The target is the Thoeris protein ThsB TIR-like domain-containing protein from an unclassified Methanosphaera.

Target sequence: MTNETKNIYISYNHTDKYFKDKLNKIIGEKYKITSSPQEYSIKNNINRYFEQLENNSEDIVIVLIGTDTYKSKNVDWEIEYGLSHDSCIIGLCLPTNDDYRKKTVNPSKLPIKLVNNLYSGYASYFDWTDNIEDLEEYIDISYNQKMNKHAIMF

Starting minibinder sequence: MNNSKEIGGSFKDDLSFSGLKELFKLFEKRAAEILKEKPDPKEIKKVEEIMDEFRELAEKGEENEESKEEGLAILERLYNSLQEIAKR

Predicted starting complex, target first:
């Protein structure tokens, strides 16, 4: 799996930029990484943002789940785009999220299309880790799991 | 919760009963949207009856494995019904 250079898109809310940069440092030599633009860049050129989403062909979308991620419209759009292109969808619960500390999952604090696909088994959900071997395993598991499923668009 | 690095486990198995109640709220909202777009009296009645089953369980529910298993079974029936309607 790692010998096939997979394209990963990191979807995140602006308050979680630290973890986007950190994830890129951890896995960026193994995968081709792109990520959401900063919020002001999206607002200043919304047409370019959607054109870039349309032209990307990501194998994997990793959604960083922080405190406010479920409120983020760009995350919703990026999940929807990934689902419509049969991308593997992975939720990664950040240490700053109460669910991480409490070892729980609160579905009302997740993006709705992620929840529906977690429920169906198309998407996968893991806690943040700094360990690259664990992250590679999560990606392998998730990609194999989605191969037997269909994305849920609603 | 068994969603750690060892297992890409089932999302359903990791939910508490409280988490199931939150998931039901999300499915309730989606049901309203789907039924508004594709109204059919028989399907609306079926979906509402399933949702009422869950509401009754949630009102009486004890935090135990039996309630969780019953809640999951009801939610699966709701999910499958919504999938059939949305697919048409």
């Amino acid at each position: 799996m790692t010998n096939e250079t997979k394209n990963i898109y990191i979807s995140y809310n602006h308050t979680d930029k630290y973890f986007k940069d950190k994830l890129n440092k951890i896995i960026g030599e193994k995968y081709k990484i792109t990520s959401s633009p900063q919020e002001y860049s999206i607002k200043n050129n919304i047409n370019r943002y959607f054109e870039q989403l349309e032209n990307n062909s990501e194998d994997i979308v990793i959604v960083l789940i922080g405190t406010d991620t479920y409120k983020s419209k760009n995350v919703d759009w990026e999940i929807e785009y990934g689902l419509s292109h049969d991308s593997c969808i992975i939720g990664l619960c950040l240490p700053t999220n109460d669910d991480y500390r409490k070892k729980t999952v609160n579905p009302s604090k997740l993006p709705i299309k992620l929840v529906n696909n977690l429920y169906s088994g198309y998407a996968s959900y893991f806690d943040w880790t700094d360990n690259i071997e664990d992250l590679e395993e999560y990606i392998d598991i998730s990609y194999n799991q989605k191969m037997n499923k269909h994305a849920i668009m609603f | 919760m068994n969603n750690s690095k060892e297992i890409g486990g089932s999302f359903k198995d990791d939910l508490s009963f409280s988490g199931l109640k939150e998931l039901f709220k999300l499915f309730e909202k989606r049901a309203a949207e789907i039924l508004k777009e594709k109204p059919d009296p028989k399907e609306i009645k079926k979906v509402e009856e399933i949702m009422d089953e869950f509401r009754e369980l949630a009102e009486k529910g004890e935090e135990n494995e039996e309630s969780k298993e019953e809640g999951l079974a009801i939610l699966e029936r709701l999910y499958n019904s919504l999938q059939e309607i949305a697919k048409r």

Every structure and binding outcome described here is computed rather than measured.

## Design 1: I34L

Will the target be bound less tightly after I34L, in the binder's second helix?

Prediction: No, about equally tightly, so the starting design remains the current lead. Ile34 rests against target Phe154. Leucine loses that contact, but binder Ala86 now meets the same ring, which may compensate.

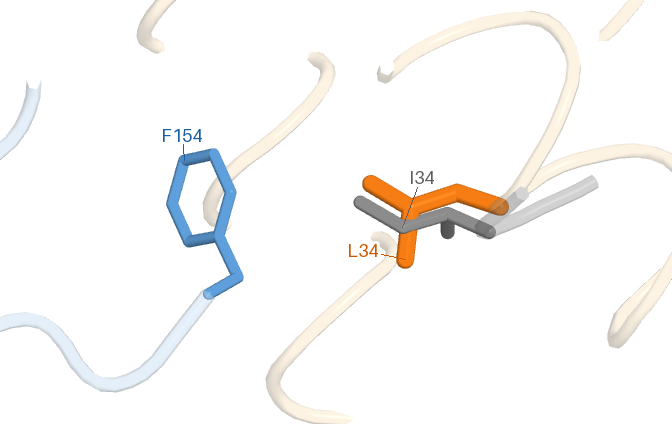
I34L beside target Phe154, with the old side chain gray, the new one orange and the target blue. Throughout, dashed lines are the polar contacts of just the one model drawn; only those that persist from model to model count as bonds in the text.

## Design 2: S4F/G8A

Does the S4F/G8A variant outperform the current lead at binding?

Prediction: No, it underperforms. Ser4, in the binder's opening loop, grazes target Phe126 and Tyr138, while Gly8, in its first helix, grazes target Phe126, Ile141 and Gln145. Added bulk may crowd this edge, but the variant cannot be placed reliably, and neither mutation can be singled out.

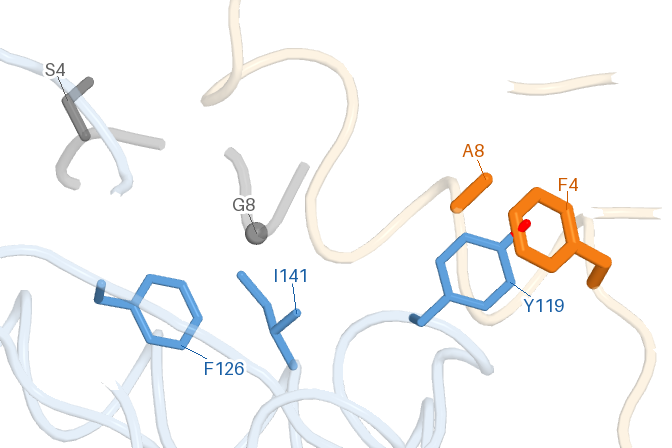
S4F/G8A overlaid on the earlier pose, with target Tyr119, Phe126 and Ile141.

## Design 3: M1V/L15R

Does M1V/L15R reduce the binder's affinity for the target?

Prediction: Yes, affinity seems to decrease, and the binding geometry becomes uncertain. Of these binder loop residues, Met1 only brushes target Lys103, whereas Leu15 lies against target Val105 and Pro107. A charge on that nonpolar patch is the likelier problem, though M1V may contribute.

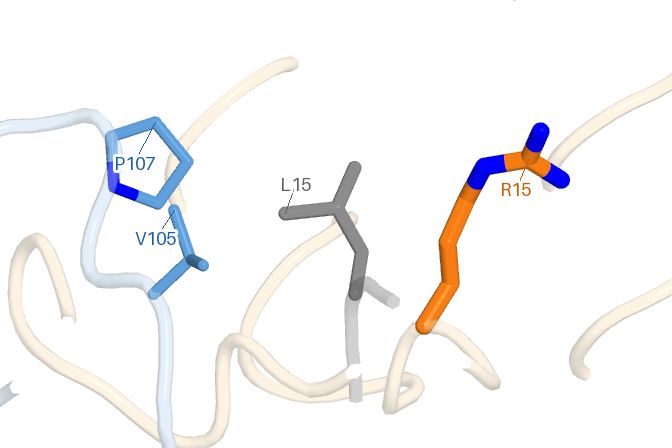
L15R overlaid on the earlier pose, with target Val105 and Pro107.

## Design 4: N3D/Q83K

Would N3D/Q83K hurt how this binder sticks to the target?

Prediction: Yes, it is expected to hurt. Binder loop residue Asn3 skims target Tyr125 and Asp127, and Gln83, in the binder's fourth helix, leans on target Phe154. Either new charge could be unwelcome, but no dependable arrangement emerges to show which.

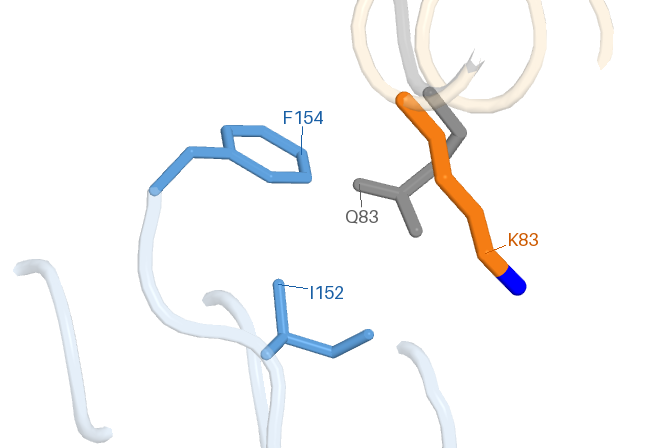
Q83K with target Ile152 and Phe154.

## Design 5: N3D/Y79F

Would the binder bind better or worse after N3D/Y79F?

Prediction: Neither, it should be similar. Binder Asp3 makes no lasting contact. In the fourth helix, Tyr79 touches target Tyr119, while phenylalanine, lacking the hydroxyl, also reaches target Asn116, Ser120, Ile152 and Phe154. Binder Ala86 meets Phe154 too. Tolerance of N3D here points toward Q83K as the trouble in design 4.

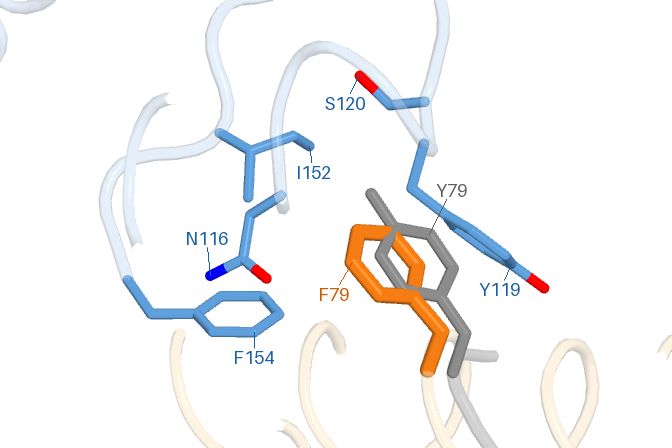
Y79F among target Asn116, Tyr119, Ser120, Ile152 and Phe154.

## Design 6: N3L/F11M

Will the target be bound less tightly after N3L/F11M?

Prediction: Yes, less tightly, with no well-defined placement. Binder Asn3 is peripheral, but Phe11, in the first helix, nestles against target Val105, Leu118 and Tyr119. Flexible methionine may fill this hydrophobic site less well than a ring, although its effect is not separated from that of N3L.

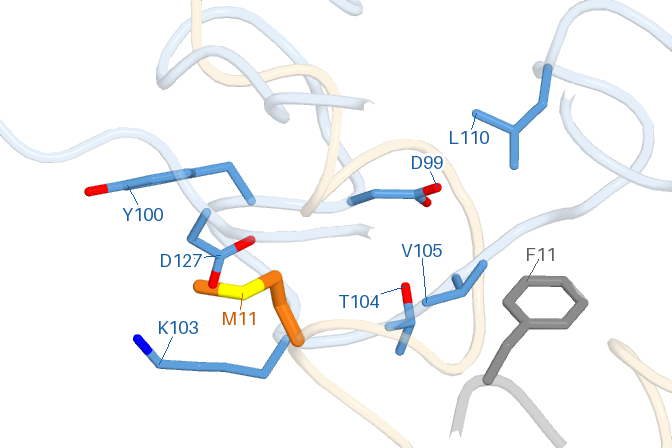
F11M overlaid on the earlier pose, with target residues including Lys103, Thr104, Val105 and Leu110.

## Design 7: Y79F

Does Y79F alone outperform the current lead at binding?

Prediction: No, they perform alike. Binder Phe79 again reaches beyond target Tyr119 to Asn116, Ser120, Ile152 and Phe154, so broader contact need not improve predicted binding. The match with design 5 also suggests that N3D does little.

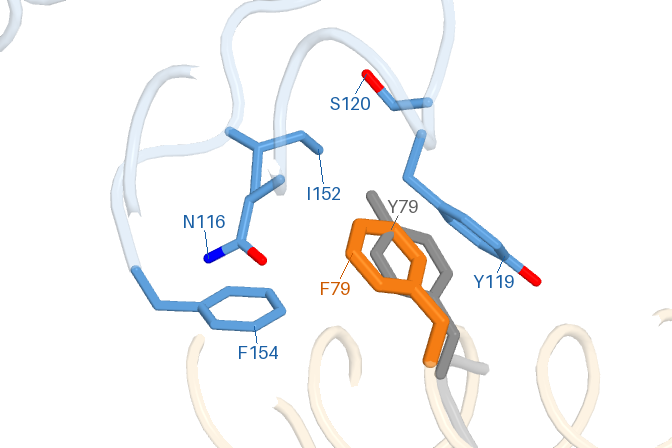
Y79F with target Asn116, Tyr119, Ser120, Ile152 and Phe154.

## Design 8: L23D

Does L23D reduce the binder's affinity for the target?

Prediction: Yes, affinity seems to decrease. Leu23, in the binder's second helix, sits against target Pro107 and Tyr119. The variant's contacts are uncertain, but short, charged aspartate probably covers those rings poorly and is costly to bury.

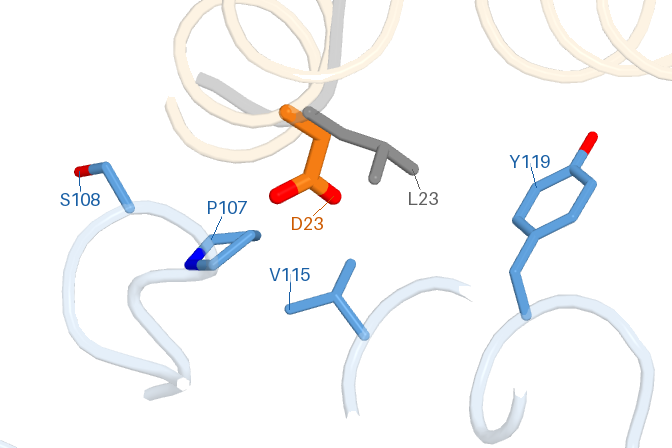
L23D overlaid on the earlier pose, with target Pro107, Ser108, Val115 and Tyr119.

## Design 9: M1L

Would M1L hurt how this binder sticks to the target?

Prediction: No, likely no real effect. Met1, at the binder's tip, hardly reaches target Lys103, and leucine finds no stable partner. This position appears to contribute little.

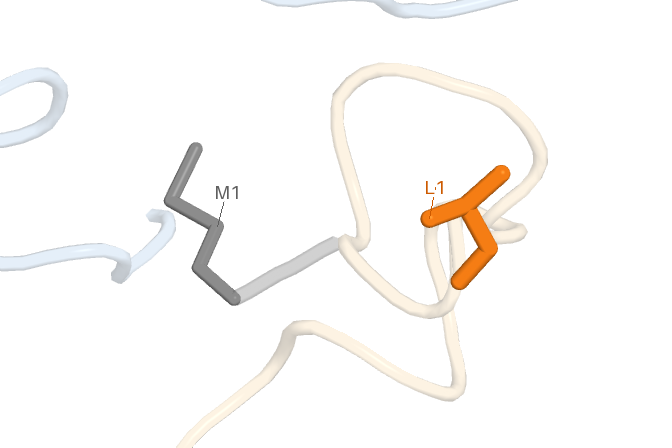
M1L with the old binder overlaid on the new pose and no target residue close enough to draw.

## Design 10: L23F

Would the binder bind better or worse after L23F?

Prediction: Worse, apparently, and its placement is unreliable. Phenylalanine is hydrophobic like binder Leu23, but may be too bulky beside target Pro107 and Tyr119. Together with L23D, this suggests that both shape and nonpolar character matter here.

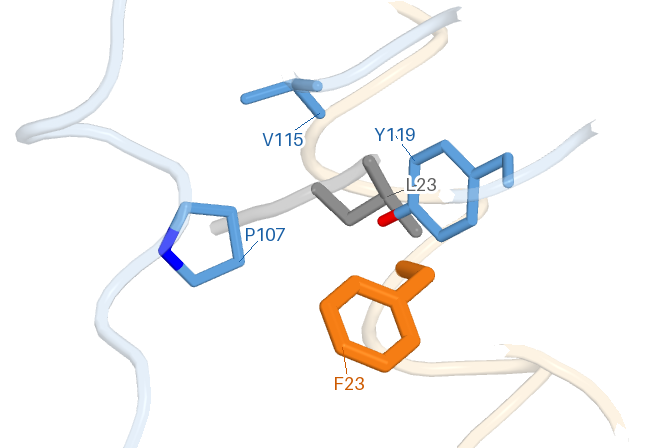
L23F with target Pro107, Val115 and Tyr119.

## Design 11: I7A

Will the target be bound less tightly after I7A?

Prediction: No, about equally tightly. Ile7, in the binder's first helix, only grazes target Phe126, so trimming it may cost little. That reading is tentative, since the variant has no trustworthy bound structure.

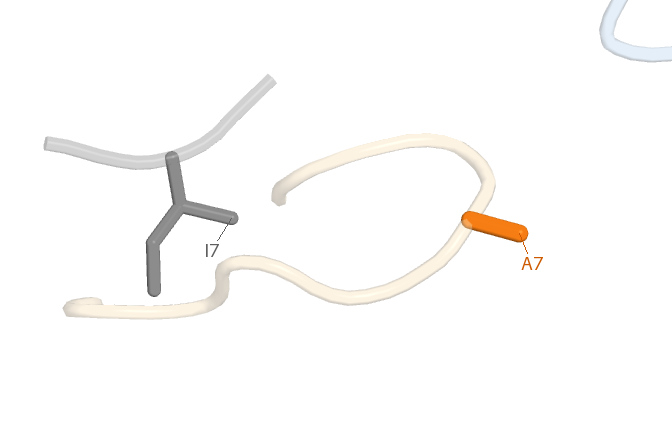
I7A overlaid on the earlier pose, with no target residue close enough to draw.

## Design 12: S4E

Does the S4E variant outperform the current lead at binding?

Prediction: No, they perform alike. Binder Ser4's faint contacts with target Phe126 and Tyr138 disappear, while binder Ile7 picks up target Gln145. The glutamate probably faces water, where charge is easily accommodated.

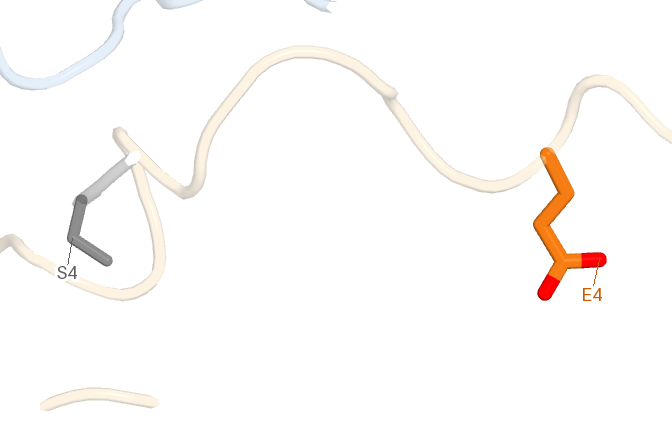
S4E with the old binder overlaid on the new pose and no target residue within drawing range.

## Design 13: L75D

Does L75D reduce the binder's affinity for the target?

Prediction: Yes, affinity seems to decrease. Leu75, in the binder's fourth helix, only brushes target Tyr119, and the variant cannot be positioned with confidence, so contacts do not explain the loss. Aspartate might destabilize the helix or the binder's own packing.

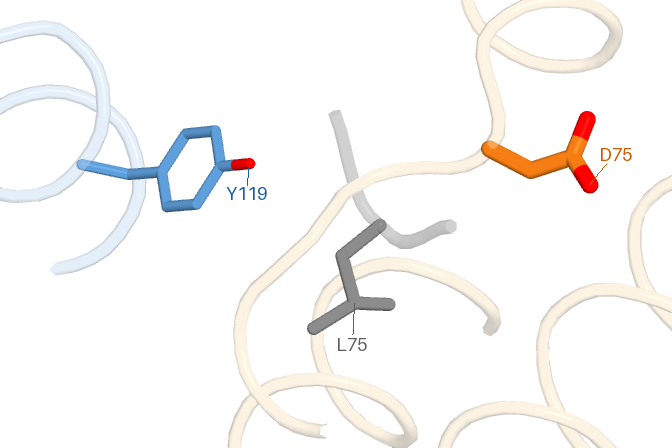
L75D overlaid on the earlier pose, beside target Tyr119.

## Design 14: R30Q

Would R30Q hurt how this binder sticks to the target?

Prediction: No, it should help, actually, and this design becomes the current lead. Arg30, in the binder's second helix, lies against target Ile112 and Phe154. Glutamine keeps the Phe154 contact and adds a hydrogen bond to target Asn116. A shorter, neutral amide seems to suit a polar partner in hydrophobic surroundings.

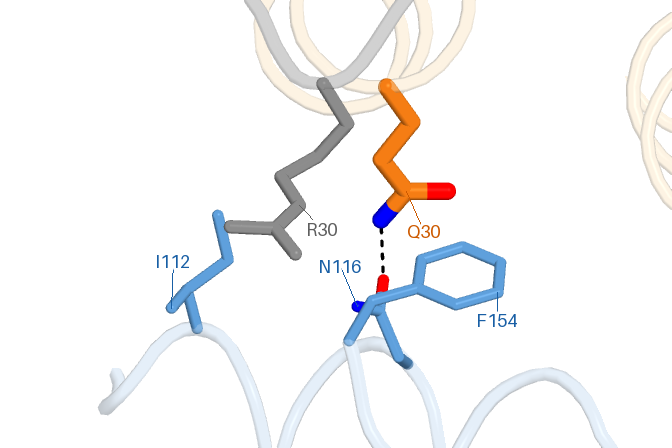
R30Q with target Ile112, Asn116 and Phe154.

## Design 15: D14L

Would the current lead bind better or worse after D14L?

Prediction: Better, so D14L joins R30Q in the current lead. Asp14, in the binder's first helix, has no consistent target contact. Leucine settles against target Lys103, Thr104, Val105 and Tyr125, and its backbone hydrogen-bonds to that of Val105. Binder Ile7 also gains packing against target Phe126. A nonpolar side chain probably lets the helix sit snugly against the target loop.

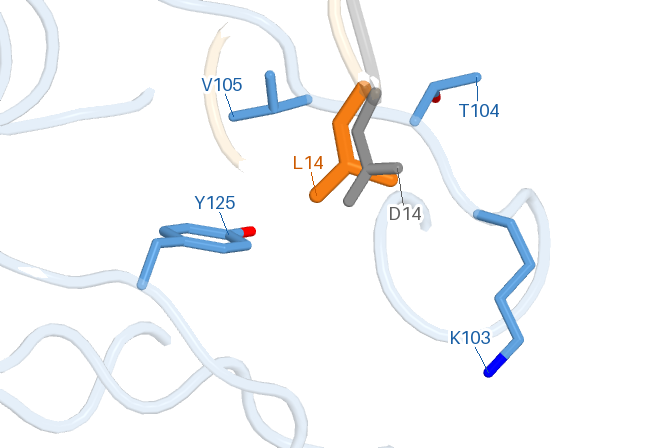
D14L with target Lys103, Thr104, Val105 and Tyr125.

## Design 16: M1V/Q30A

Will the target be bound less tightly after M1V/Q30A?

Prediction: Yes, far less tightly, so neither mutation is kept. Binder position 1 has no persistent contact before or after. Alanine at 30, however, loses both the hydrogen bond to target Asn116 and the packing against Phe154. That is the likelier cause, though Q30A is not tested alone.

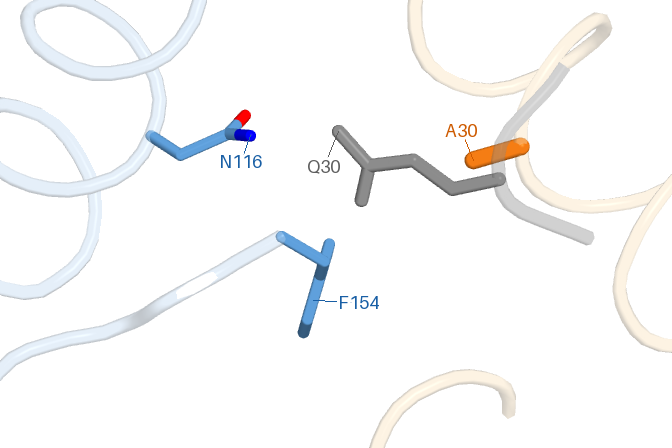
Q30A with target Asn116 and Phe154.

## Design 17: I7K/Y79L

Does the I7K/Y79L variant outperform the current lead at binding?

Prediction: Yes, by a wide margin, and it becomes the current lead. Binder position 7 trades target Phe126 and Ile141 for Tyr138. Binder Leu79 keeps target Tyr119 and adds Ser120, Ile152 and Phe154. Elsewhere, binder Phe11 gains target Tyr125, and binder Leu72 meets target Tyr119, taking over from binder Glu76 as its backbone hydrogen-bond partner.

Phenylalanine at 79 reaches similar residues without predicted benefit, so smaller, branched leucine may allow a closer fit. Neither mutation is isolated, however, and Y79F is tested only without D14L/R30Q.

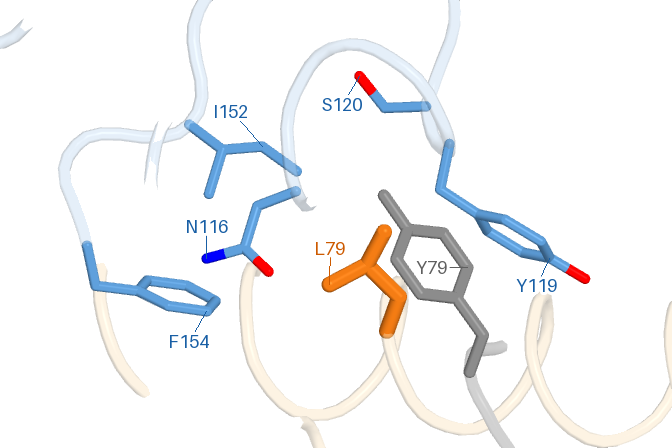
Y79L among target Asn116, Tyr119, Ser120, Ile152 and Phe154.

## What the predictions favor

The best design overall carries I7K/D14L/R30Q/Y79L and is predicted to bind far better than the start.

Final sequence: MNNSKEKGGSFKDLLSFSGLKELFKLFEKQAAEILKEKPDPKEIKKVEEIMDEFRELAEKGEENEESKEEGLAILERLLNSLQEIAKR

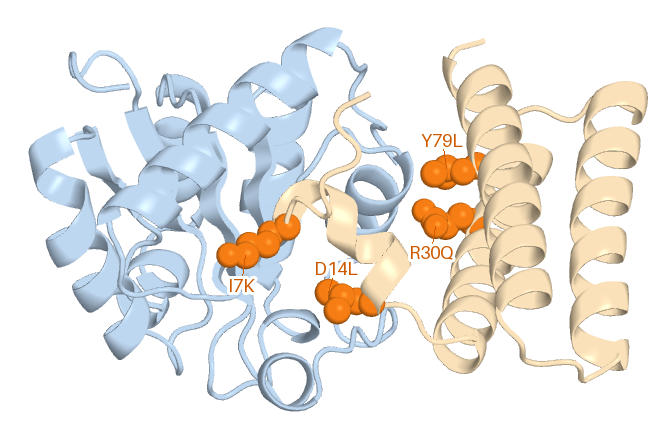
The final complex, with the target pale blue, the binder pale orange and side chains differing from the start as orange spheres.

The predictions favor a mostly hydrophobic binder face covering target Val105, Pro107, Tyr119 and Phe154. On the binder, that means an aromatic ring at 11 and leucines at 14, 15 and 23, supported by Leu26, Phe27, Leu72 and Leu75. They also favor a neutral glutamine at 30 to hydrogen-bond with target Asn116, and leucine at 79 together with lysine at 7. Binder Gln83, which in the final model hydrogen-bonds to the backbone of target Ala151, appears worth keeping. The evidence for positions 11, 15 and 83 comes from paired mutations and is less certain.

Binder positions 1, 3 and 4 tolerate some substitutions without predicted gain. The predictions disfavor aspartate at 14, 23 or 75 and phenylalanine at 23. More tentatively, they argue against positive charge at 15 or 83, methionine at 11, alanine at 30, and added bulk at 4 and 8 together.